The target is bacterial thioredoxin.

Target sequence: MAVIEVTDKTFEQEMKEGLVLVDFWAPWCGPCRMQGPILDDLAGELEGSLTVAKLNVDENPEVAGRFGIMSIPTMMVFKDGEAVKTMVGVHRKDQLTDILNPYL

Starting minibinder sequence: GFSPEQQEVLEGDLKKLRSYLRRAVVKHNKDREKVKKFVEELMEQDFKNALEDASEEEKKLYKRIHKVLEKKLDEMLDEVLKEFQ

Predicted structure:
């Protein structure tokens, strides 16, 4: 399953059910380029158990502003519409797997 | 002026500043004073971090860019606040 794109308009619907990891990013963000491939890999490995989403904060200020996302990359984990974790900065795949494991 | 390469750095930083402003306006419920103070702190942190490992030539550029961002802040904030009217 590919990493899906979410926007201010689609965010609520996409977080509604299941386990979702959201990557808050922007094109100008160098470290975000490091995080992307890790998330692509994770999305493939956890297909069926995890949805991986990305949200461009330049184009979608409402969600990012509401959650106070200023430093990027920042990731959030949602379980059935509820925010359960926030991770600031680049995270390795093993770090993400450890964080996600309790919710799988 | 700025060289073409330096202009690209400036334009990237202006985009970043506008992005900070748009998200901060949402975060602080359009309170101009809170938004300005919050974003000024972010700009200073980014500037300080950028200088830590910069070459002397890079420092000169970053300082020039920082001054431009400081001068444009109020105008850009007013534009962003109008966007959210």
């Amino acid at each position: 399953m590919a990493v899906i794109e979410v926007t201010d308009k689609t965010f609520e619907q996409e977080m509604k059910e299941g386990l979702v990891l959201v990557d808050f990013w922007a094109p100008w963000c160098g470290p975000c380029r490091m995080q992307g491939p890790i998330l692509d890999d994770l999305a493939g490995e956890l297909e069926g158990s995890l949805t991986v989403a990305k949200l461009n904060v330049d184009e979608n200020p409402e969600v990012a502003g509401r959650f106070g996302i200023m430093s990027i990359p920042t990731m959030m984990v949602f379980k059935d519409g509820e925010a359960v974790k926030t991770m600031v900065g680049v995270h390795r795949k093993d770090q993400l797997t450890d964080i996600l494991n309790p919710y799988l | 002026g700025f060289s073409p390469e330096q202009q690209e750095v400036l334009e990237g930083d202006l985009k970043k500043l506008r992005s900070y402003l748009r998200r901060a306006v949402v975060k602080h419920n359009k309170d101009r004073e809170k938004v300005k103070k919050f974003v000024e702190e972010l700009m200073e942190q980014d500037f300080k971090n950028a200088l830590e490992d910069a070459s002397e030539e890079e420092k000169k550029l970053y300082k020039r860019i920082h001054k431009v961002l400081e001068k444009k802040l109020d105008e850009m904030l007013d534009e962003v606040l109008k966007e959210f009217q």

All structures and outcomes described here come from computational prediction, and no affinity has been measured.

## Candidate 1: Phe38 to Met

Phe38, in the binder's second helix, rests against target Met70. Changing it to Met is expected to enhance affinity, and this candidate becomes the baseline. Met38 keeps the contact, and binder Lys27 now reaches target Gly68. A flexible aliphatic chain may fit beside Met70 better than a rigid ring.

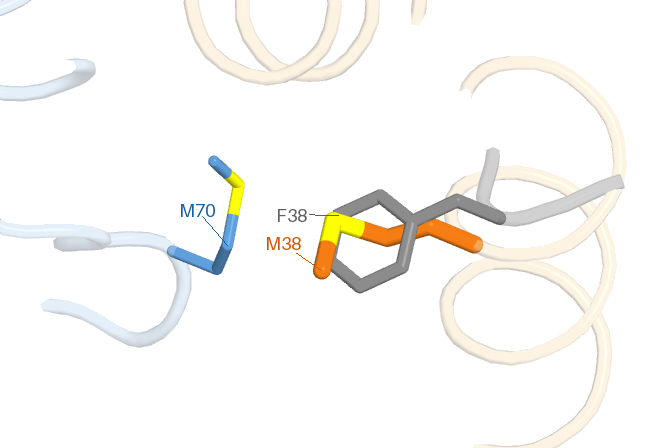
Phe38 to Met beside target Met70, with the old side chain gray, the new one orange and the target residue blue. Here and below, any dashes link polar atoms that lie close in one sampled model; the text goes by what most predictions agree on, which may be fewer bonds.

## Candidate 2: Lys16 to Met

Lys16, in the binder's first helix, lies against target Trp28. With Met here, predicted affinity falls, so Lys16 stays. Met16 still meets Trp28, as binder Lys15 now does, but binder Lys27 loses target Gly68. The aromatic ring may favor a positive charge at position 16.

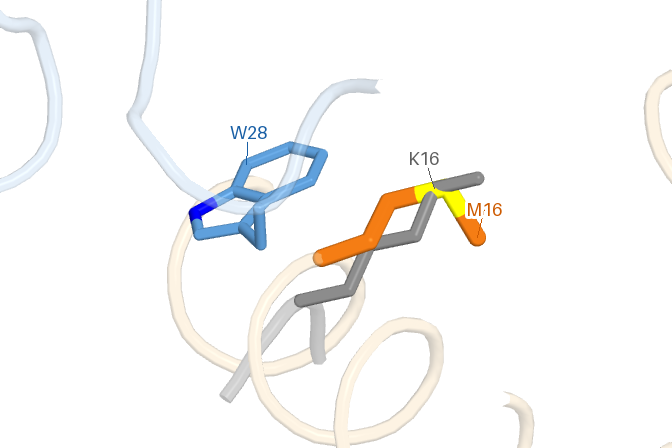
Lys16 to Met, with target Trp28.

## Candidate 3: Gln6 to Glu

Gln6, early in the binder's first helix, has no stable contact with the target. Glu leaves predicted affinity essentially unchanged and is not adopted. It also stays clear of the interface, which probably explains why the added charge matters little.

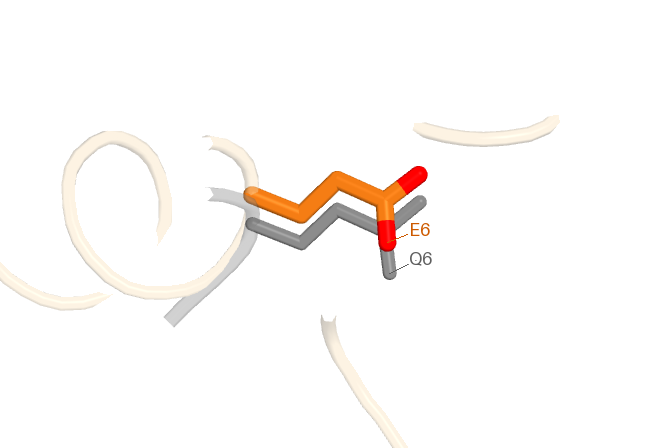
Gln6 to Glu, with no target residue near enough to show.

## Candidate 4: Ser19 to Trp

Binder Ser19, in the first helix, touches target Trp28 and hydrogen-bonds to target Asp58. The Trp variant is expected to be a much weaker binder, and the baseline stands. No reliable binding arrangement emerges. The large ring probably cannot fit where serine makes its short polar link.

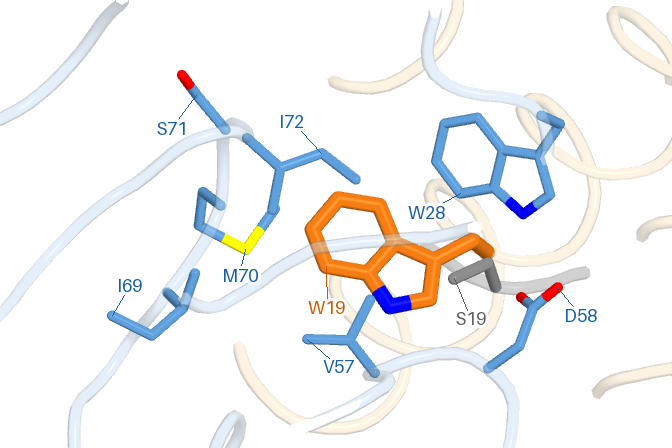
Ser19 to Trp, among target residues including Trp28, Asp58 and Met70.

## Candidate 5: Arg23 to Met and Val26 to Asn

Both changes lie in the binder's first helix. Arg23 contacts target Val57, Pro61, Ala64 and Met70 and hydrogen-bonds to the backbone of Ile69 and Met70, while Val26 sits against target Glu62 and Gly65. Predicted affinity falls sharply, and neither change is kept. The binder cannot be placed with confidence. Met lacks arginine's hydrogen-bond donors and Asn makes a nonpolar contact polar, so either or both could be responsible.

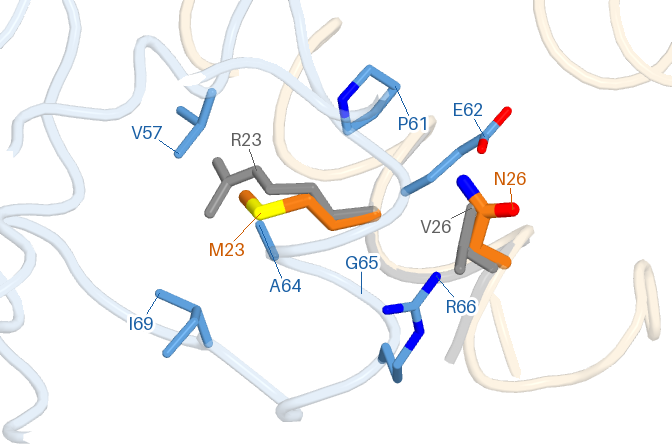
Arg23 to Met and Val26 to Asn, with target residues including Val57, Pro61, Glu62, Gly65 and Ile69.

## Candidate 6: Ser19 to Asn

Asn replaces binder Ser19, the neighbor of target Trp28 and hydrogen-bond partner of target Asp58. This is expected to reduce affinity greatly, so Ser19 remains. As with Trp, the complex has no dependable predicted geometry. Polarity alone appears insufficient, and the site probably needs the small size or precise reach of serine.

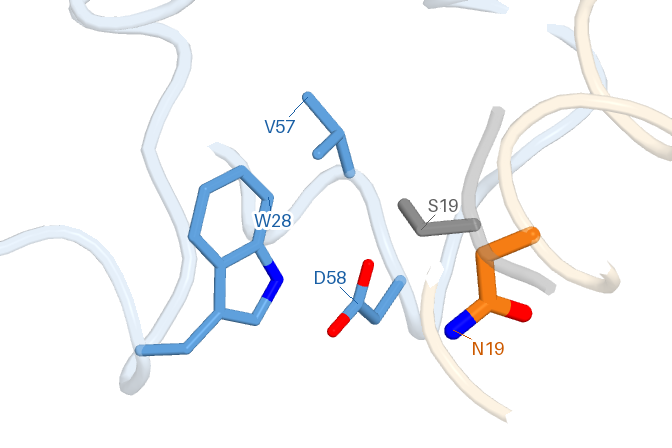
Ser19 to Asn, near target Trp28, Val57 and Asp58.

## Candidate 7: Arg22 to Ile and Lys27 to Leu

On the binder's first helix, Arg22 touches target Pro61 and hydrogen-bonds to the backbone of target Asp58, while Lys27 lies against target Gly68 and Met70. Predicted affinity rises, and both changes enter the baseline. Ile22 keeps Pro61 without the hydrogen bond, and Leu27 keeps both of lysine's partners. Elsewhere, binder Lys15 gains target Trp28, and target Pro61 gains binder Val26 while losing binder Phe84. Nonpolar side chains may suit this uncharged patch better, although neither change can be credited alone.

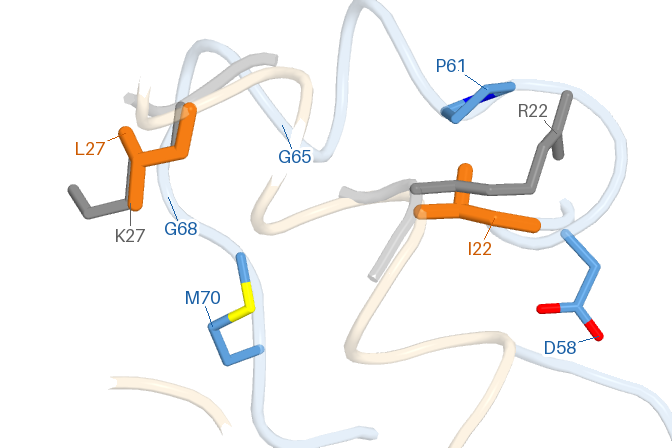
Arg22 to Ile and Lys27 to Leu, with target Asp58, Pro61, Gly65, Gly68 and Met70.

## Candidate 8: Lys15 to Arg

Binder Lys15, in the first helix, leans on target Trp28. Arg is expected to give a weaker binder and is not carried forward. It touches the same tryptophan and carries the same charge, so the contacts do not explain the loss.

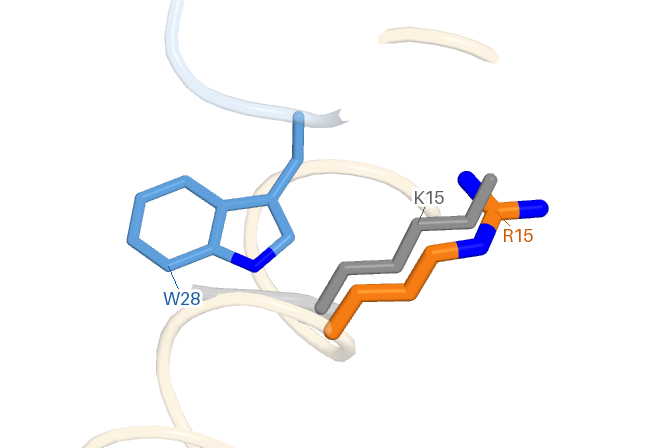
Lys15 to Arg, beside target Trp28.

## Candidate 9: Arg23 to Ser

In the baseline, binder Arg23 contacts target Val57, Ala64 and Met70 and hydrogen-bonds to the backbone of Ile69 and Met70. Ser brings a large fall in predicted affinity, so Arg23 is retained. The binder docks differently, with Ser23 against target Pro31, Met34 and Val90. Serine is probably too short to make the backbone bonds that help fix the original arrangement.

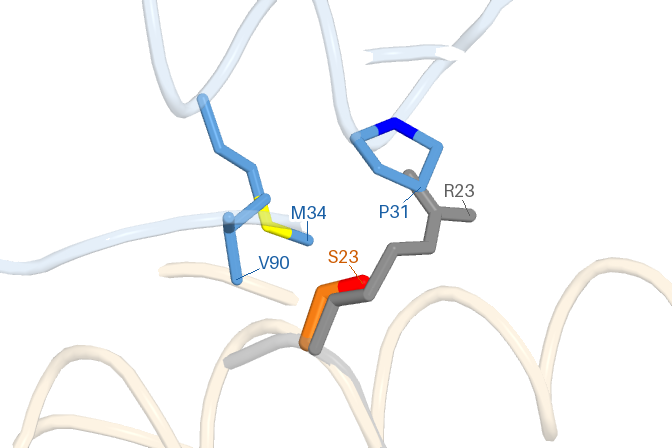
Arg23 to Ser, with the old binder superimposed on the new pose near target Pro31, Met34 and Val90.

## Candidate 10: Met38 to Leu

Binder Met38 meets target Met70 from the second helix. Predicted affinity holds about level with Leu, and the baseline keeps Met. Leu38 makes the same contact, suggesting that either medium-sized aliphatic side chain serves here.

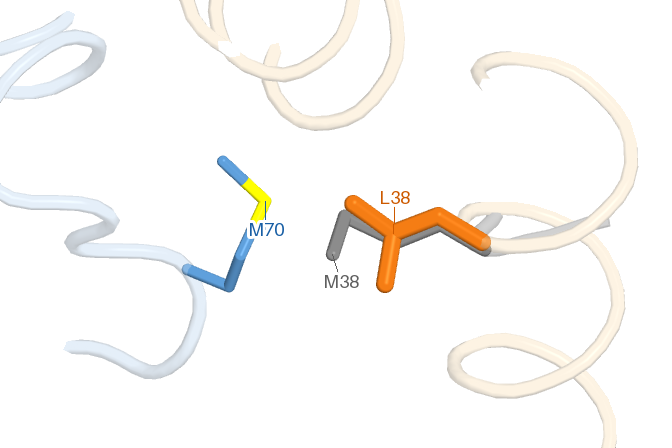
Met38 to Leu, next to target Met70.

## Candidate 11: Met38 to Ser

Ser takes the place of binder Met38, which adjoins target Met70. The change is expected to reduce affinity and is set aside. Ser38 has no lasting target contact, probably because it lacks the reach and nonpolar surface of Met or Leu.

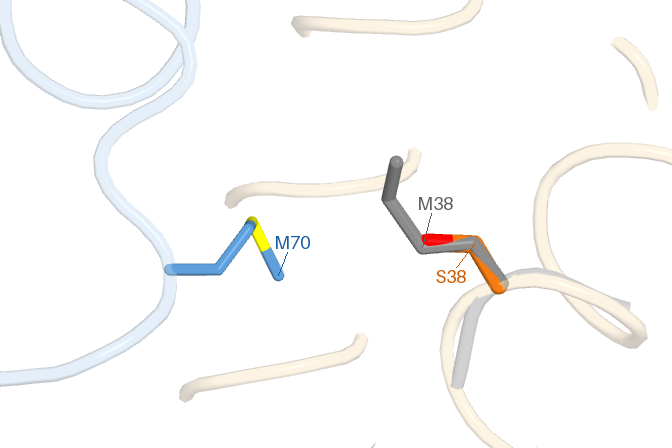
Met38 to Ser, with target Met70.

## Candidate 12: Leu42 to Gln

Binder Leu42, a turn further along the second helix, also presses against target Met70. Predicted affinity falls with Gln, leaving the baseline as it is. Gln42 only grazes target Met70 and Ser71. Its polar amide is likely a poorer partner for methionine than a hydrocarbon chain.

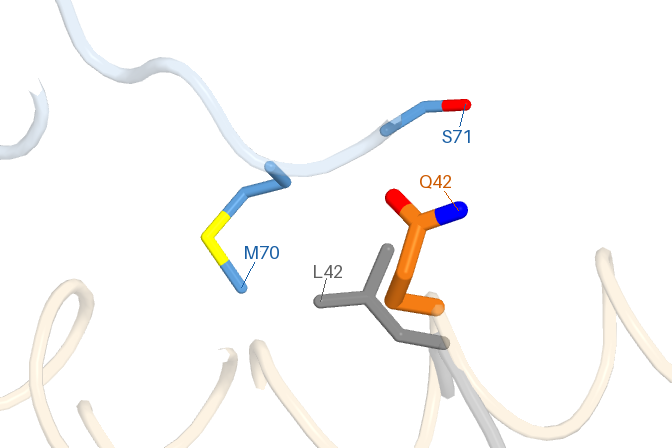
Leu42 to Gln, near target Met70 and Ser71.

## Candidate 13: Val26 to Ala

Binder Val26 covers Pro61, Glu62 and Gly65 on a target helix. The Ala variant is expected to be a far weaker binder, so Val26 stays. Ala26 merely brushes Pro61 and Glu62, and binder Leu27 picks up Gly65. Valine's branches probably fill space over the glycine that a single methyl group cannot.

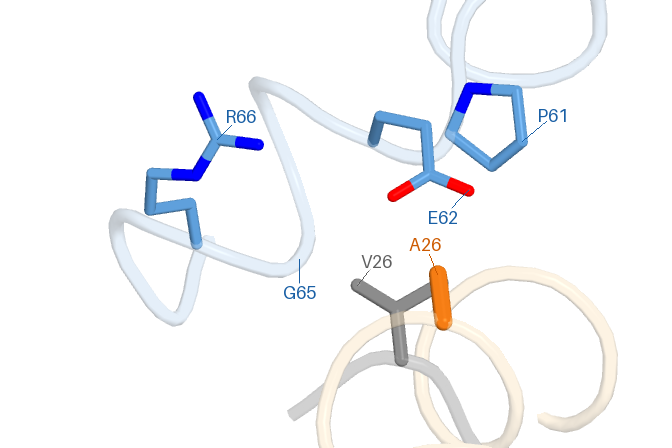
Val26 to Ala, facing target Pro61, Glu62, Gly65 and Arg66.

## Candidate 14: Arg23 to Phe

Phe replaces binder Arg23, which lies against target Val57, Ala64 and Met70 and bonds to the Ile69 and Met70 backbone. Predicted affinity falls steeply, and the change is dropped. The binder's placement becomes uncertain. The ring offers bulk but no hydrogen-bond donor, and the Met and Ser variants likewise suggest a need for both reach and hydrogen bonding.

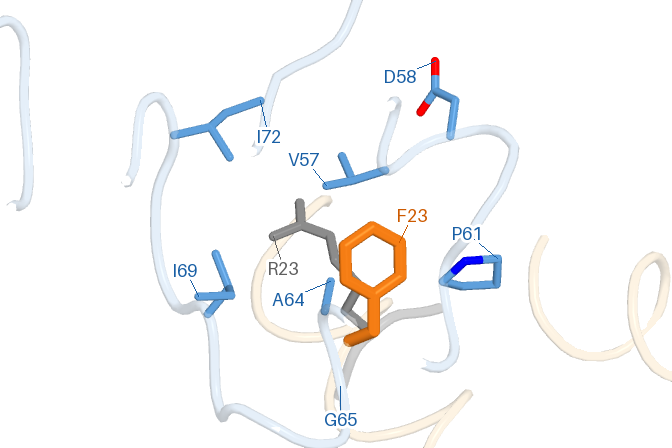
Arg23 to Phe, among target residues including Val57, Ala64 and Ile69.

## Candidate 15: Gly12 to Thr

Gly12, in the binder's first helix, makes no consistent target contact. Thr is expected to enhance affinity and joins the baseline. Thr12 touches target Trp28 only lightly, which may not account for the whole gain. Replacing a flexible glycine could also steady the helix.

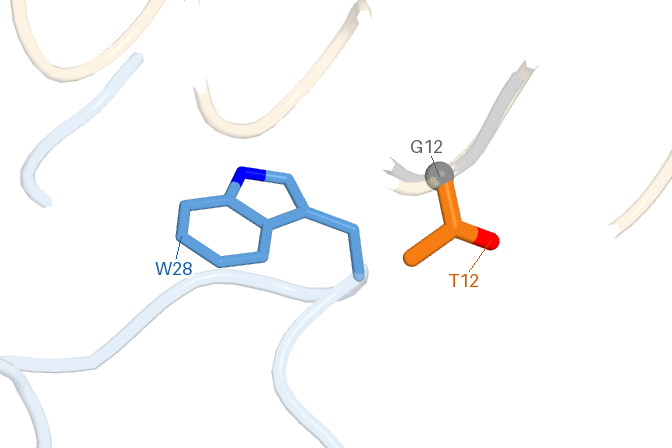
Gly12 to Thr, near target Trp28.

## Candidate 16: Lys15 to Ala and Asn49 to Glu

Binder Lys15 contacts target Trp28, whereas Asn49, in the binder's second helix, has no regular target partner. Together the changes make little difference to predicted affinity, and neither is adopted. Ala15 still touches Trp28, and Glu49 remains unengaged. Lysine's length and charge seem dispensable at position 15, unless the two changes offset each other.

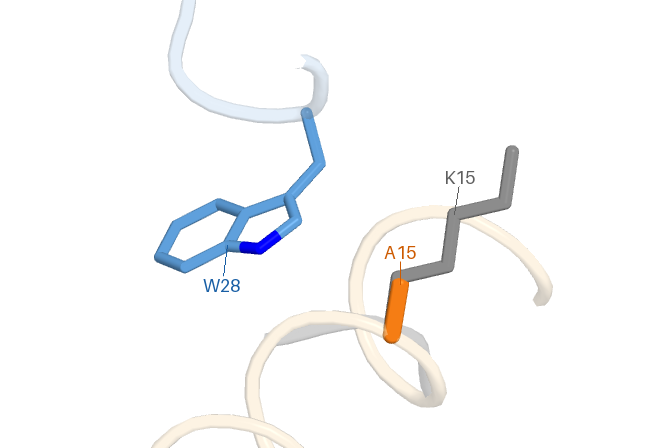
Lys15 to Ala, beside target Trp28.

## Final design and target preferences

Candidate 15 is the best design overall and is expected to be a much stronger binder than the start. It carries Gly12 to Thr, Arg22 to Ile, Lys27 to Leu and Phe38 to Met.

Final sequence: GFSPEQQEVLETDLKKLRSYLIRAVVLHNKDREKVKKMVEELMEQDFKNALEDASEEEKKLYKRIHKVLEKKLDEMLDEVLKEFQ

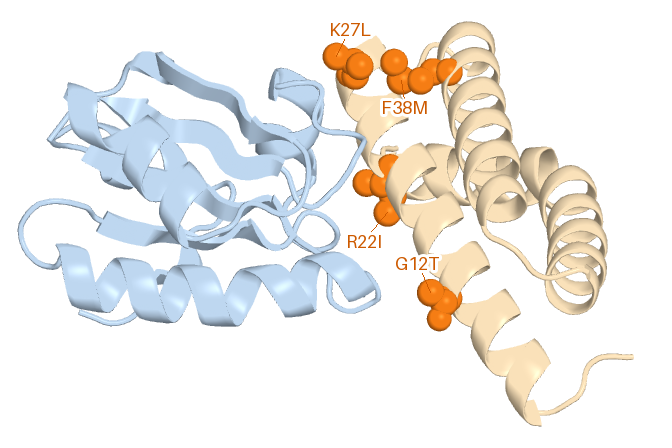
The final complex, with the target pale blue, the binder pale orange and side chains that differ from the start as orange spheres.

The predictions favor an interface built on three residues of the binder's first helix. Small, polar Ser19 bonds to target Asp58, long Arg23 reaches the backbone of target Ile69 and Met70, and branched Val26 fits against target Pro61, Glu62 and Gly65.

Around these, they favor aliphatic side chains: Ile22 and Leu27, tested only as a pair, against target Pro61 and Gly68, and Met or Leu at position 38 with Leu42 against target Met70. Near target Trp28, the preferred binder residues are Lys over Met at 16 and Thr over Gly at 12.

The changes most to be avoided, by prediction, are enlarging binder Ser19, replacing Arg23 and shrinking Val26. Ser at 38, Gln at 42 and Arg at 15 carry smaller predicted costs.